Researcher: The target is a nonstructural protein from an unclassified Microviridae virus, possibly just one domain: MIIVSIKDLVADSFFEPKISANEAAAKRDFKLITTQPSDSLLYQRAEDFQMWKLGTWDNRTGTITMEPKLLEQGVKNDLRKQN

The starting nanobody is: QVQLQESGGGLVQAGGSLRLSCAASGRTDSIYYMGWFRQAPGTEREFVAAIKWNGGPPYYADSVKGRFTISIDKAKNTVYLQMNSLKPEDTAVYYCAATTSINGLSPIDYWGQGTQVTVSS

Structure prediction before any mutation:
């Protein structure tokens, strides 16, 4: 399993980390939250956020290995489509 | 739980300035972001600006960057929107907004009643 976090480029800080099954799942979840219309900053300012892999978590041994990697850059939404 | 009251709207000529205030009351220690949205007649409500309640750099819509400034006075539980170089297209009802969701993952939890800003040519 992997450890992931959303980076806020404006605040220059990471959200509280979460566990994801793999990189594809983390990318899919990030795209859903940043492209589904809502009042949240993650949609309204999607270009200010990034999904990051921080490392791996081995649930057999409890071992965390640091392996920081950019997974996905948020992309600006067309806010006119909020119908 | 949280109540928001806007003030400072009005009529102003193009190129002018206004300062909006939003006073928060109730469980204000639960607030994570404060911000402003606006809505012109016949349009969807649009994001204007946001700032973390406990401080940090602000977020702006591209249409207002360089003209509007959001700020907080935590001692007064108040967020401000300084609007400079106003244009007729800034005419709208301005709503104060607050969310208690950590990391901004959920929609806005609380809205004010709105204050009208009218910018004439």
């Amino acid at each position: 399993m992997i450890i992931v976090s959303i980076k806020d480029l404006v605040a220059d800080s990471f959200f509280e980390p979460k566990i994801s099954a793999n990189e594809a799942a983390a990318k899919r979840d990030f795209k859903l939250i940043t492209t589904q219309p809502s009042d949240s900053l993650l949609y309204q300012r999607a270009e200010d956020f990034q999904m990051w892999k921080l490392g791996t978590w081995d649930n057999r041994t409890g071992t965390i290995t640091m392996e920081p990697k950019l997974l996905e850059q948020g992309v600006k939404n067309d806010l006119r489509k909020q119908n | 739980q949280v109540q928001l009251q806007e003030s400072g709207g009005g009529l102003v000529q193009a190129g002018g300035s206004l300062r909006l205030s939003c006073a928060a009351s109730g469980r204000t220690d639960s607030i994570y972001y404060m911000g402003w949205f606006r809505q012109a007649p016949g349009t969807e409500r649009e994001f204007v600006a946001a700032i973390k309640w406990n401080g940090g750099p602000p977020y702006y819509a591209d249409s207002v960057k360089g003209r509007f400034t959001i700020s907080i006075d935590k001692a007064k539980n108040t967020v401000y929107l300084q609007m400079n170089s106003l244009k007729p297209e800034d005419t709208a009802v301005y709503y104060c907004a607050a969310t208690t969701s950590i990391n901004g993952l959920s929609p806005i939890d609380y809205w004010g009643q709105g204050t009208q800003v009218t910018v004439s040519s």

How does it sit?

Modeller: Every structure and outcome here is a computed estimate, not a measurement, and numbering runs sequentially along each chain. Binder Y33, F47, A50 and Y59 gather around target L41, while CDR3 reaches target F15, L42 and D39. Binder D62 forms salt bridges with target R45 and K76.

Researcher: Should I prioritize S106G, in CDR3?

Modeller: No particular reason; predicted binding is about unchanged. Serine and glycine both just graze target S40, although binder G104 gains a backbone hydrogen bond to it. The starting design remains the parent sequence, the best so far.

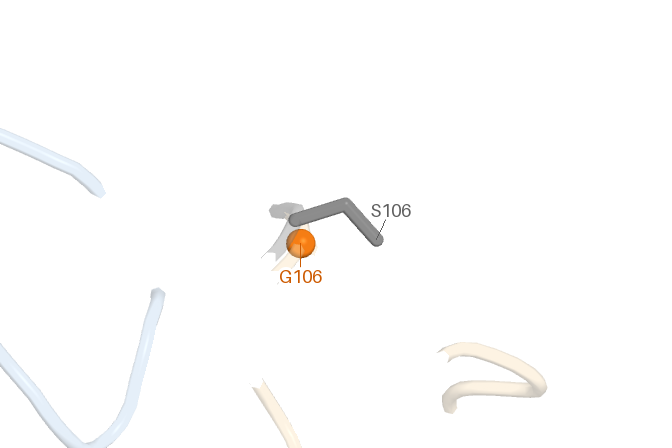
Binder substitution S106G, with the old side chain gray and the new orange; target residues, blue in these close-ups, are too distant to appear. Throughout, dashed lines are the polar contacts of just the one model drawn; only those that persist from model to model count as bonds in the text.

Researcher: How does the neighbouring L105V compare?

Modeller: It probably outperforms the parent sequence, and is kept. Leucine lies against target F15 and L42; valine meets I33 and L42, and binder G104 gains a backbone hydrogen bond with target L41. The shorter hydrophobic side chain may let the loop settle closer.

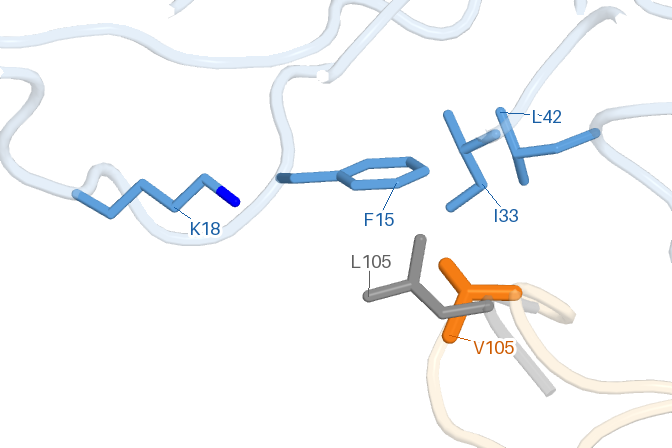
L105V with target F15, K18, I33 and L42.

Researcher: Are G104L, S106Y and I108L together an improvement or a regression?

Modeller: A predicted regression, so they are dropped. The parent's backbone hydrogen bonds run from G104 to target L41 and from I108 to target D39, but the variant cannot be placed reliably. Added bulk may crowd CDR3, though no single substitution can be blamed.

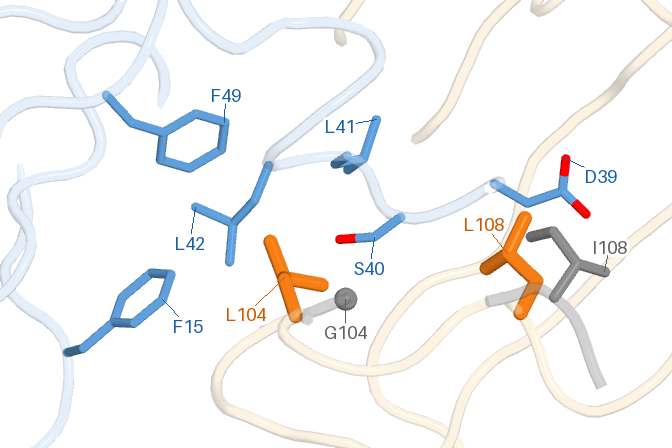
G104L and I108L with target F15, D39, S40, L41, L42 and F49.

Researcher: Does Y59H, in CDR2, damage binding?

Modeller: It doesn't; predicted binding improves, and H59 stays. Like tyrosine, histidine hydrogen-bonds to target D8 and touches V10 and L41, but it adds a hydrogen bond to D48 and contact with F49. Its two ring nitrogens plausibly suit the pair of aspartates, even though binder G104 loses its backbone bond.

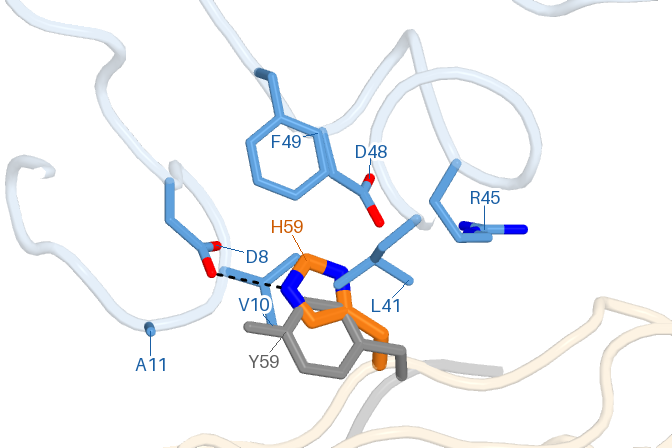
Y59H with target D8, V10, A11, L41, R45, D48 and F49.

Researcher: What is your estimate for K52Y, G104A and P107G together?

Modeller: They likely improve binding, and all carry forward. In CDR2, K52 touches target A11 and hydrogen-bonds to S13; tyrosine instead bonds to D8, replacing binder Y33 there, and lies against A11 and F15. Positions 104 and 107 only skim the target. Tyrosine is a plausible contributor, but is not tested alone.

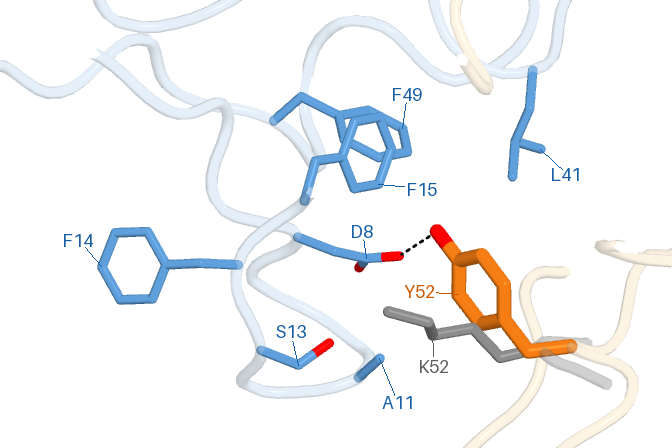
K52Y with target D8, A11, S13, F14, F15, L41 and F49.

Researcher: Does H59Y with S106W impair binding?

Modeller: Yes, severely in the prediction, so both are rejected. No reliable bound arrangement emerges. The pair removes the histidine that bonds to target D8 and D48 and puts a large ring beside target S40; either could contribute.

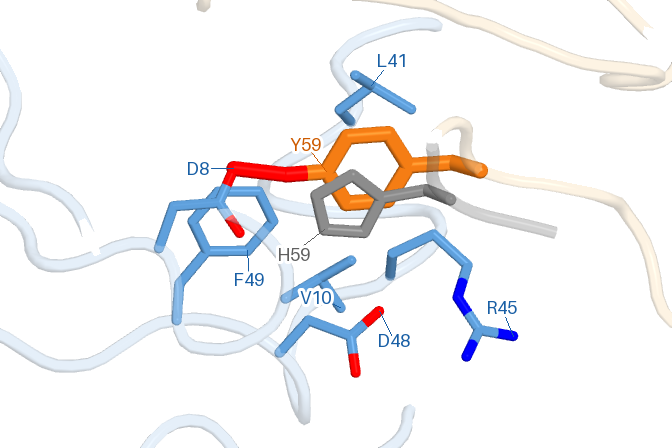
H59Y with target D8, V10, L41, R45, D48 and F49.

Researcher: Is S106G worth prioritizing on the current parent sequence?

Modeller: Not especially; expected binding is about the same, so serine stays. The faint contact shifts from target S40 to D39, and binder I108 loses its backbone bond to D39 at no evident cost.

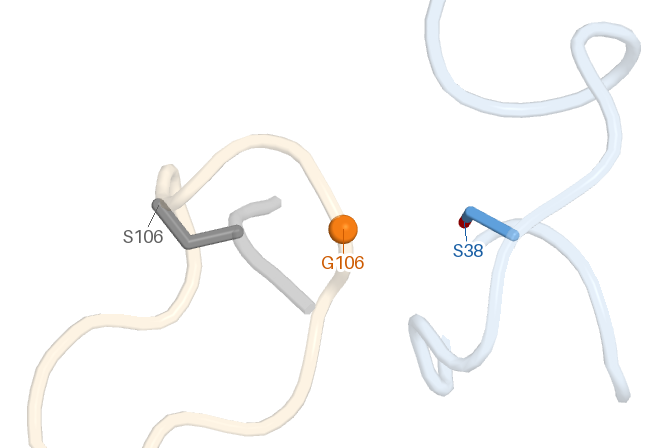
S106G near target S38, with the old binder laid onto the new pose.

Researcher: How do N103Q, A104L and I108N compare, all in CDR3?

Modeller: They probably underperform the parent sequence and are discarded. Q103 stays peripheral, while L104 gains contact with target F15 and L42 and a backbone bond to S40. N108 bonds to target D39's backbone but lacks isoleucine's packing there. That loss may matter, though the effects cannot be separated.

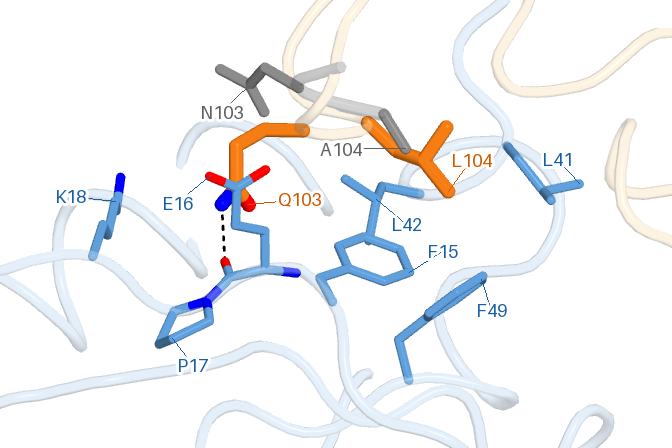
A104L and N103Q with target F15, E16, P17, K18, L41, L42 and F49.

Researcher: Is Y52L with G107L a gain or a loss?

Modeller: Neither; it is predicted to perform on par, and the parent sequence stands. L52 keeps target A11 but gives up D8 and F15, which binder Y33 picks up, perhaps compensating. L107 only brushes the target, and binder R45 gains a salt bridge to target D39.

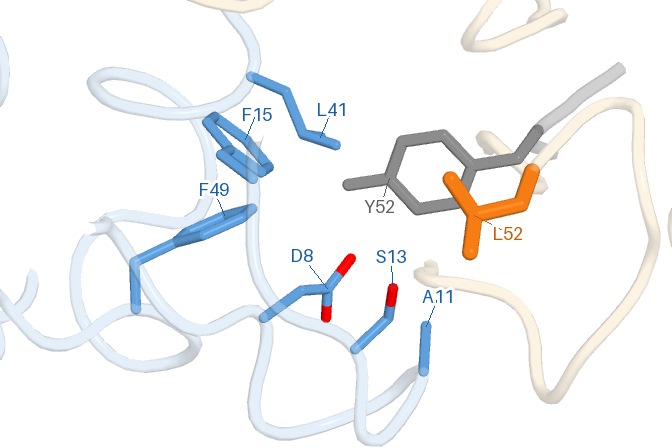
Y52L with target D8, A11, S13, F15, L41 and F49.

Researcher: Does T100K with S106G, both in CDR3, harm binding?

Modeller: No, modelled binding improves, and both are adopted. G106 makes a backbone hydrogen bond to target S40, which serine only grazes, and binder V105 gains target F15. Since S106G alone is neutral, K100 seems to matter, but neither it nor threonine holds a target contact, so its role is unexplained.

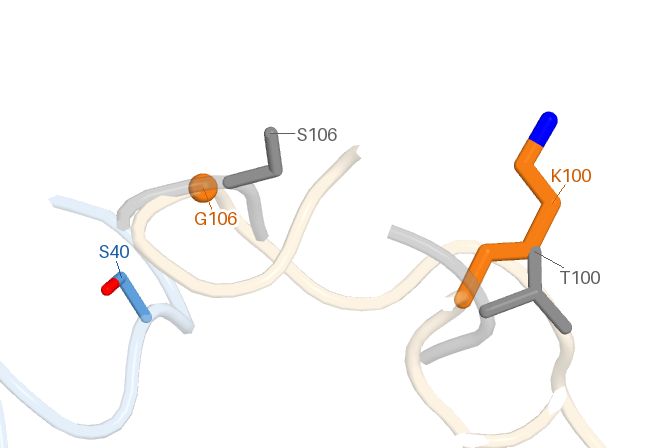
S106G and T100K with target S40.

Researcher: What do you expect from Y32R with Y33N, in CDR1?

Modeller: They likely impair binding greatly, so the tyrosines stay. Y32 rests against target F15, while Y33 covers target L41 and hydrogen-bonds to its backbone. Arginine finds no lasting contact and asparagine hardly reaches L41. These polar replacements presumably leave the hydrophobic patch poorly covered.

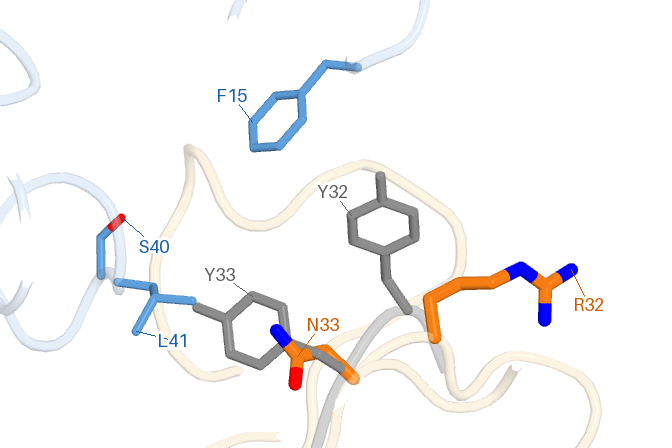
Y33N and Y32R with target F15, S40 and L41.

Researcher: Does S101R with I108V, in CDR3, weaken binding?

Modeller: No, it improves predicted binding, giving a new parent sequence. Valine preserves isoleucine's packing and backbone bond at target D39. Arginine just reaches target E16, where serine has no stable contact. Charge attraction might help, but neither substitution is isolated.

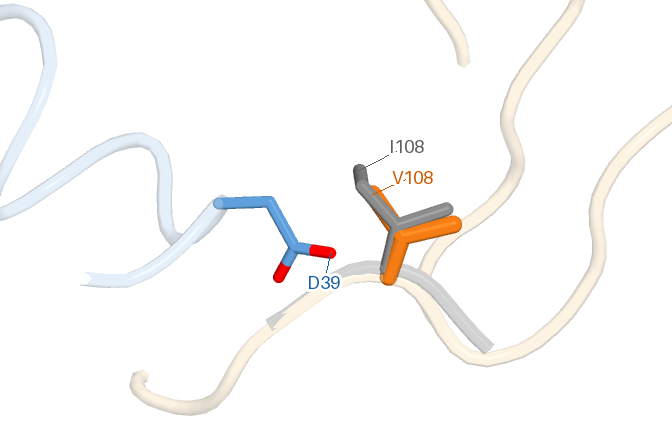
I108V with target D39.

Researcher: Should I prioritize V108T?

Modeller: There is no clear reason; computed binding hardly moves, and valine stays. Threonine is similar in shape but more polar, and retains only a light touch on target D39, without the backbone bond. That bond appears dispensable.

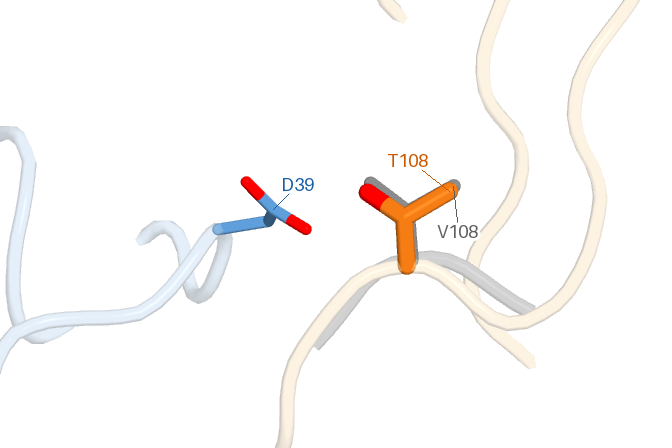
V108T with target D39.

Researcher: Evaluate P57G with H59Y, in CDR2.

Modeller: The pair probably falls far below the parent sequence and is dropped. Glycine loses most of proline's contact with target V10 and A11, and may loosen the loop. Tyrosine still bonds to target D8, but loses the D48 bond and contact with R45 and F49. This fits the earlier preference for histidine, though P57G may share the blame.

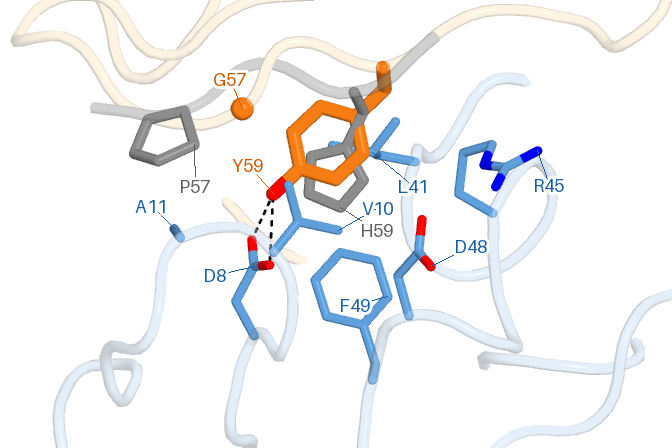
H59Y and P57G with target D8, V10, A11, L41, R45, D48 and F49.

Researcher: Is Y33S alone an improvement or a regression?

Modeller: A predicted regression, so Y33 remains. Serine makes no persistent contact, losing both the packing against target L41 and the bond to its backbone. It keeps a hydroxyl but apparently lacks the ring's reach.

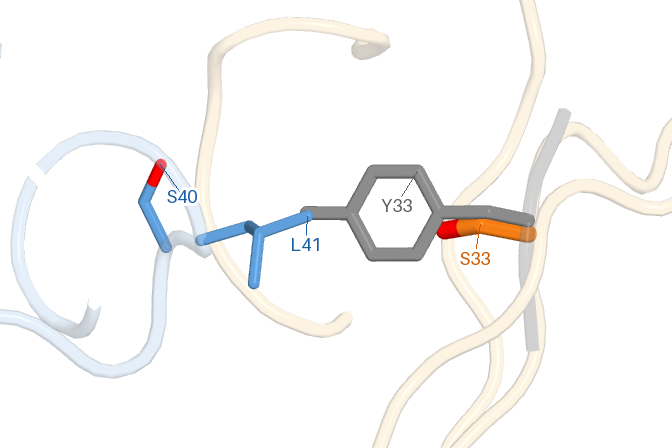
Y33S with target S40 and L41.

Researcher: Assess whether G106Q damages binding.

Modeller: It does; predicted binding suffers, and glycine stays. The backbone bond to target S40 fades to a glancing contact, and binder Y33 trades its bond to target L41 for one to D8. A longer side chain may disturb how the loop sits.

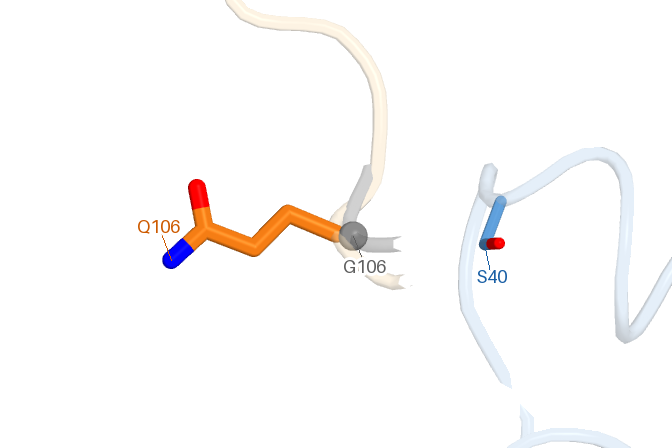
G106Q with target S40.

Researcher: What is your estimate for P58A, in CDR2?

Modeller: It likely maintains binding, and the parent sequence is unchanged. Proline and alanine both only skim target V10, so there seems little to gain or lose.

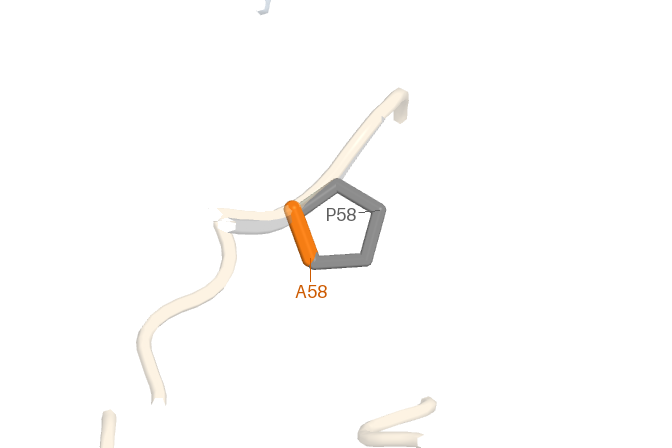
P58A, with no target residue close enough to be drawn.

Researcher: Does G106P impair binding?

Modeller: Yes, it is predicted to do so sharply, and is rejected. Proline only brushes target S40 and L42, and the backbone bond to S40 disappears. Lacking an amide hydrogen and restricting the backbone, it may prevent the loop shape that glycine allows.

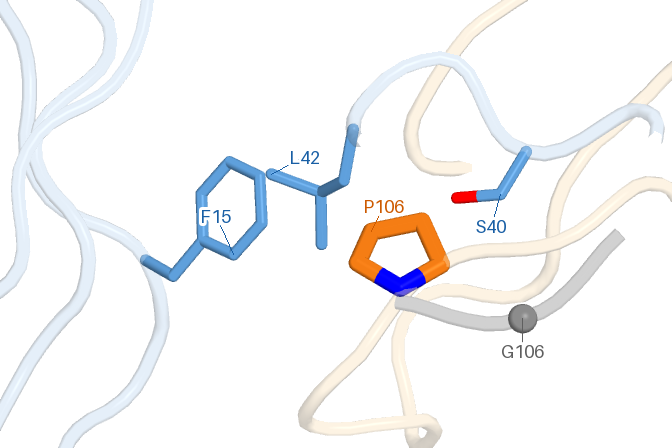
G106P with target F15, S40 and L42.

Researcher: Should I prioritize Y32I, Y52H and R101K together?

Modeller: No, deprioritize them; expected binding falls. I32 still meets target F15, but H52 keeps only A11, losing D8 and F15, and K101 loses the faint contact with target E16. Binder Y33 shifts to target D8 and F15, giving up its L41 bond. L52 loses the same contacts in a neutral step, so position 52 may not explain this alone.

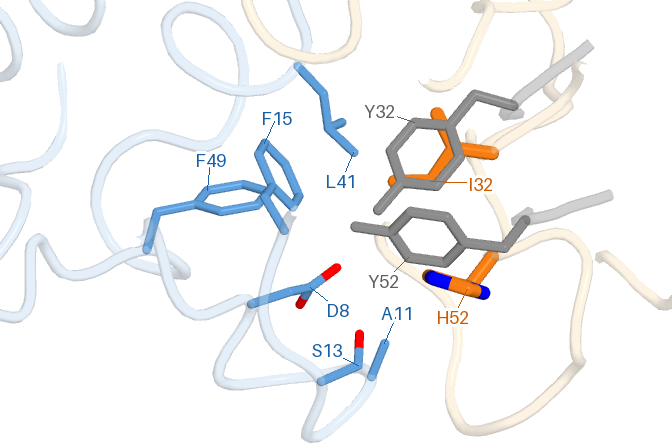
Y52H and Y32I with target D8, A11, S13, F15, L41 and F49.

Researcher: Which design is best overall?

Modeller: The one carrying K52Y, Y59H, T100K, S101R, G104A, L105V, S106G, P107G and I108V. It is predicted to bind far better than the start, with a confidently modelled interface: QVQLQESGGGLVQAGGSLRLSCAASGRTDSIYYMGWFRQAPGTEREFVAAIYWNGGPPHYADSVKGRFTISIDKAKNTVYLQMNSLKPEDTAVYYCAATKRINAVGGVDYWGQGTQVTVSS

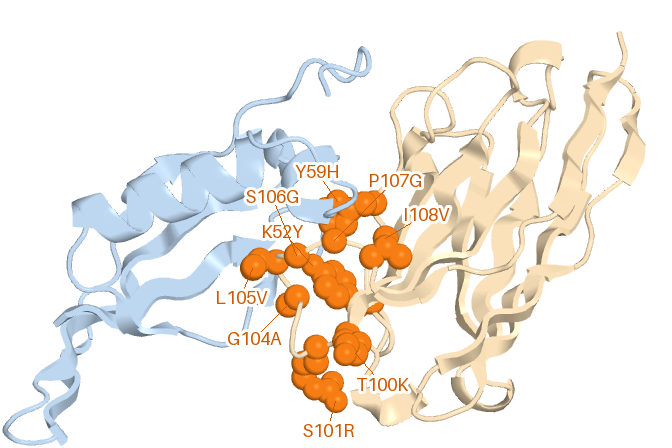
The final complex, with the target pale blue, the binder pale orange and side chains that differ from the start as orange spheres.

Researcher: What does this target want from a binder?

Modeller: The predictions favor hydrophobic cover for target L41 and F15, with hydrogen bonds to the nearby aspartates. The best single-substitution evidence supports binder Y33 against target L41, H59 between target D8 and D48, a compact V105 beside target I33, and G106 at target S40.

Binder Y32, Y52 and P57 cover target F15, A11 and V10, while K100 and R101 accompany gains, but these are tested only in combinations. The framework contacts, including binder F47 at target L41 and D62 at target R45 and K76, persist but are untested. Binder position 58 tolerates alanine, and 108 threonine.

The predictions argue against small polar residues at binder position 33, a return to tyrosine at 59, and proline, glutamine or probably large aromatics at 106.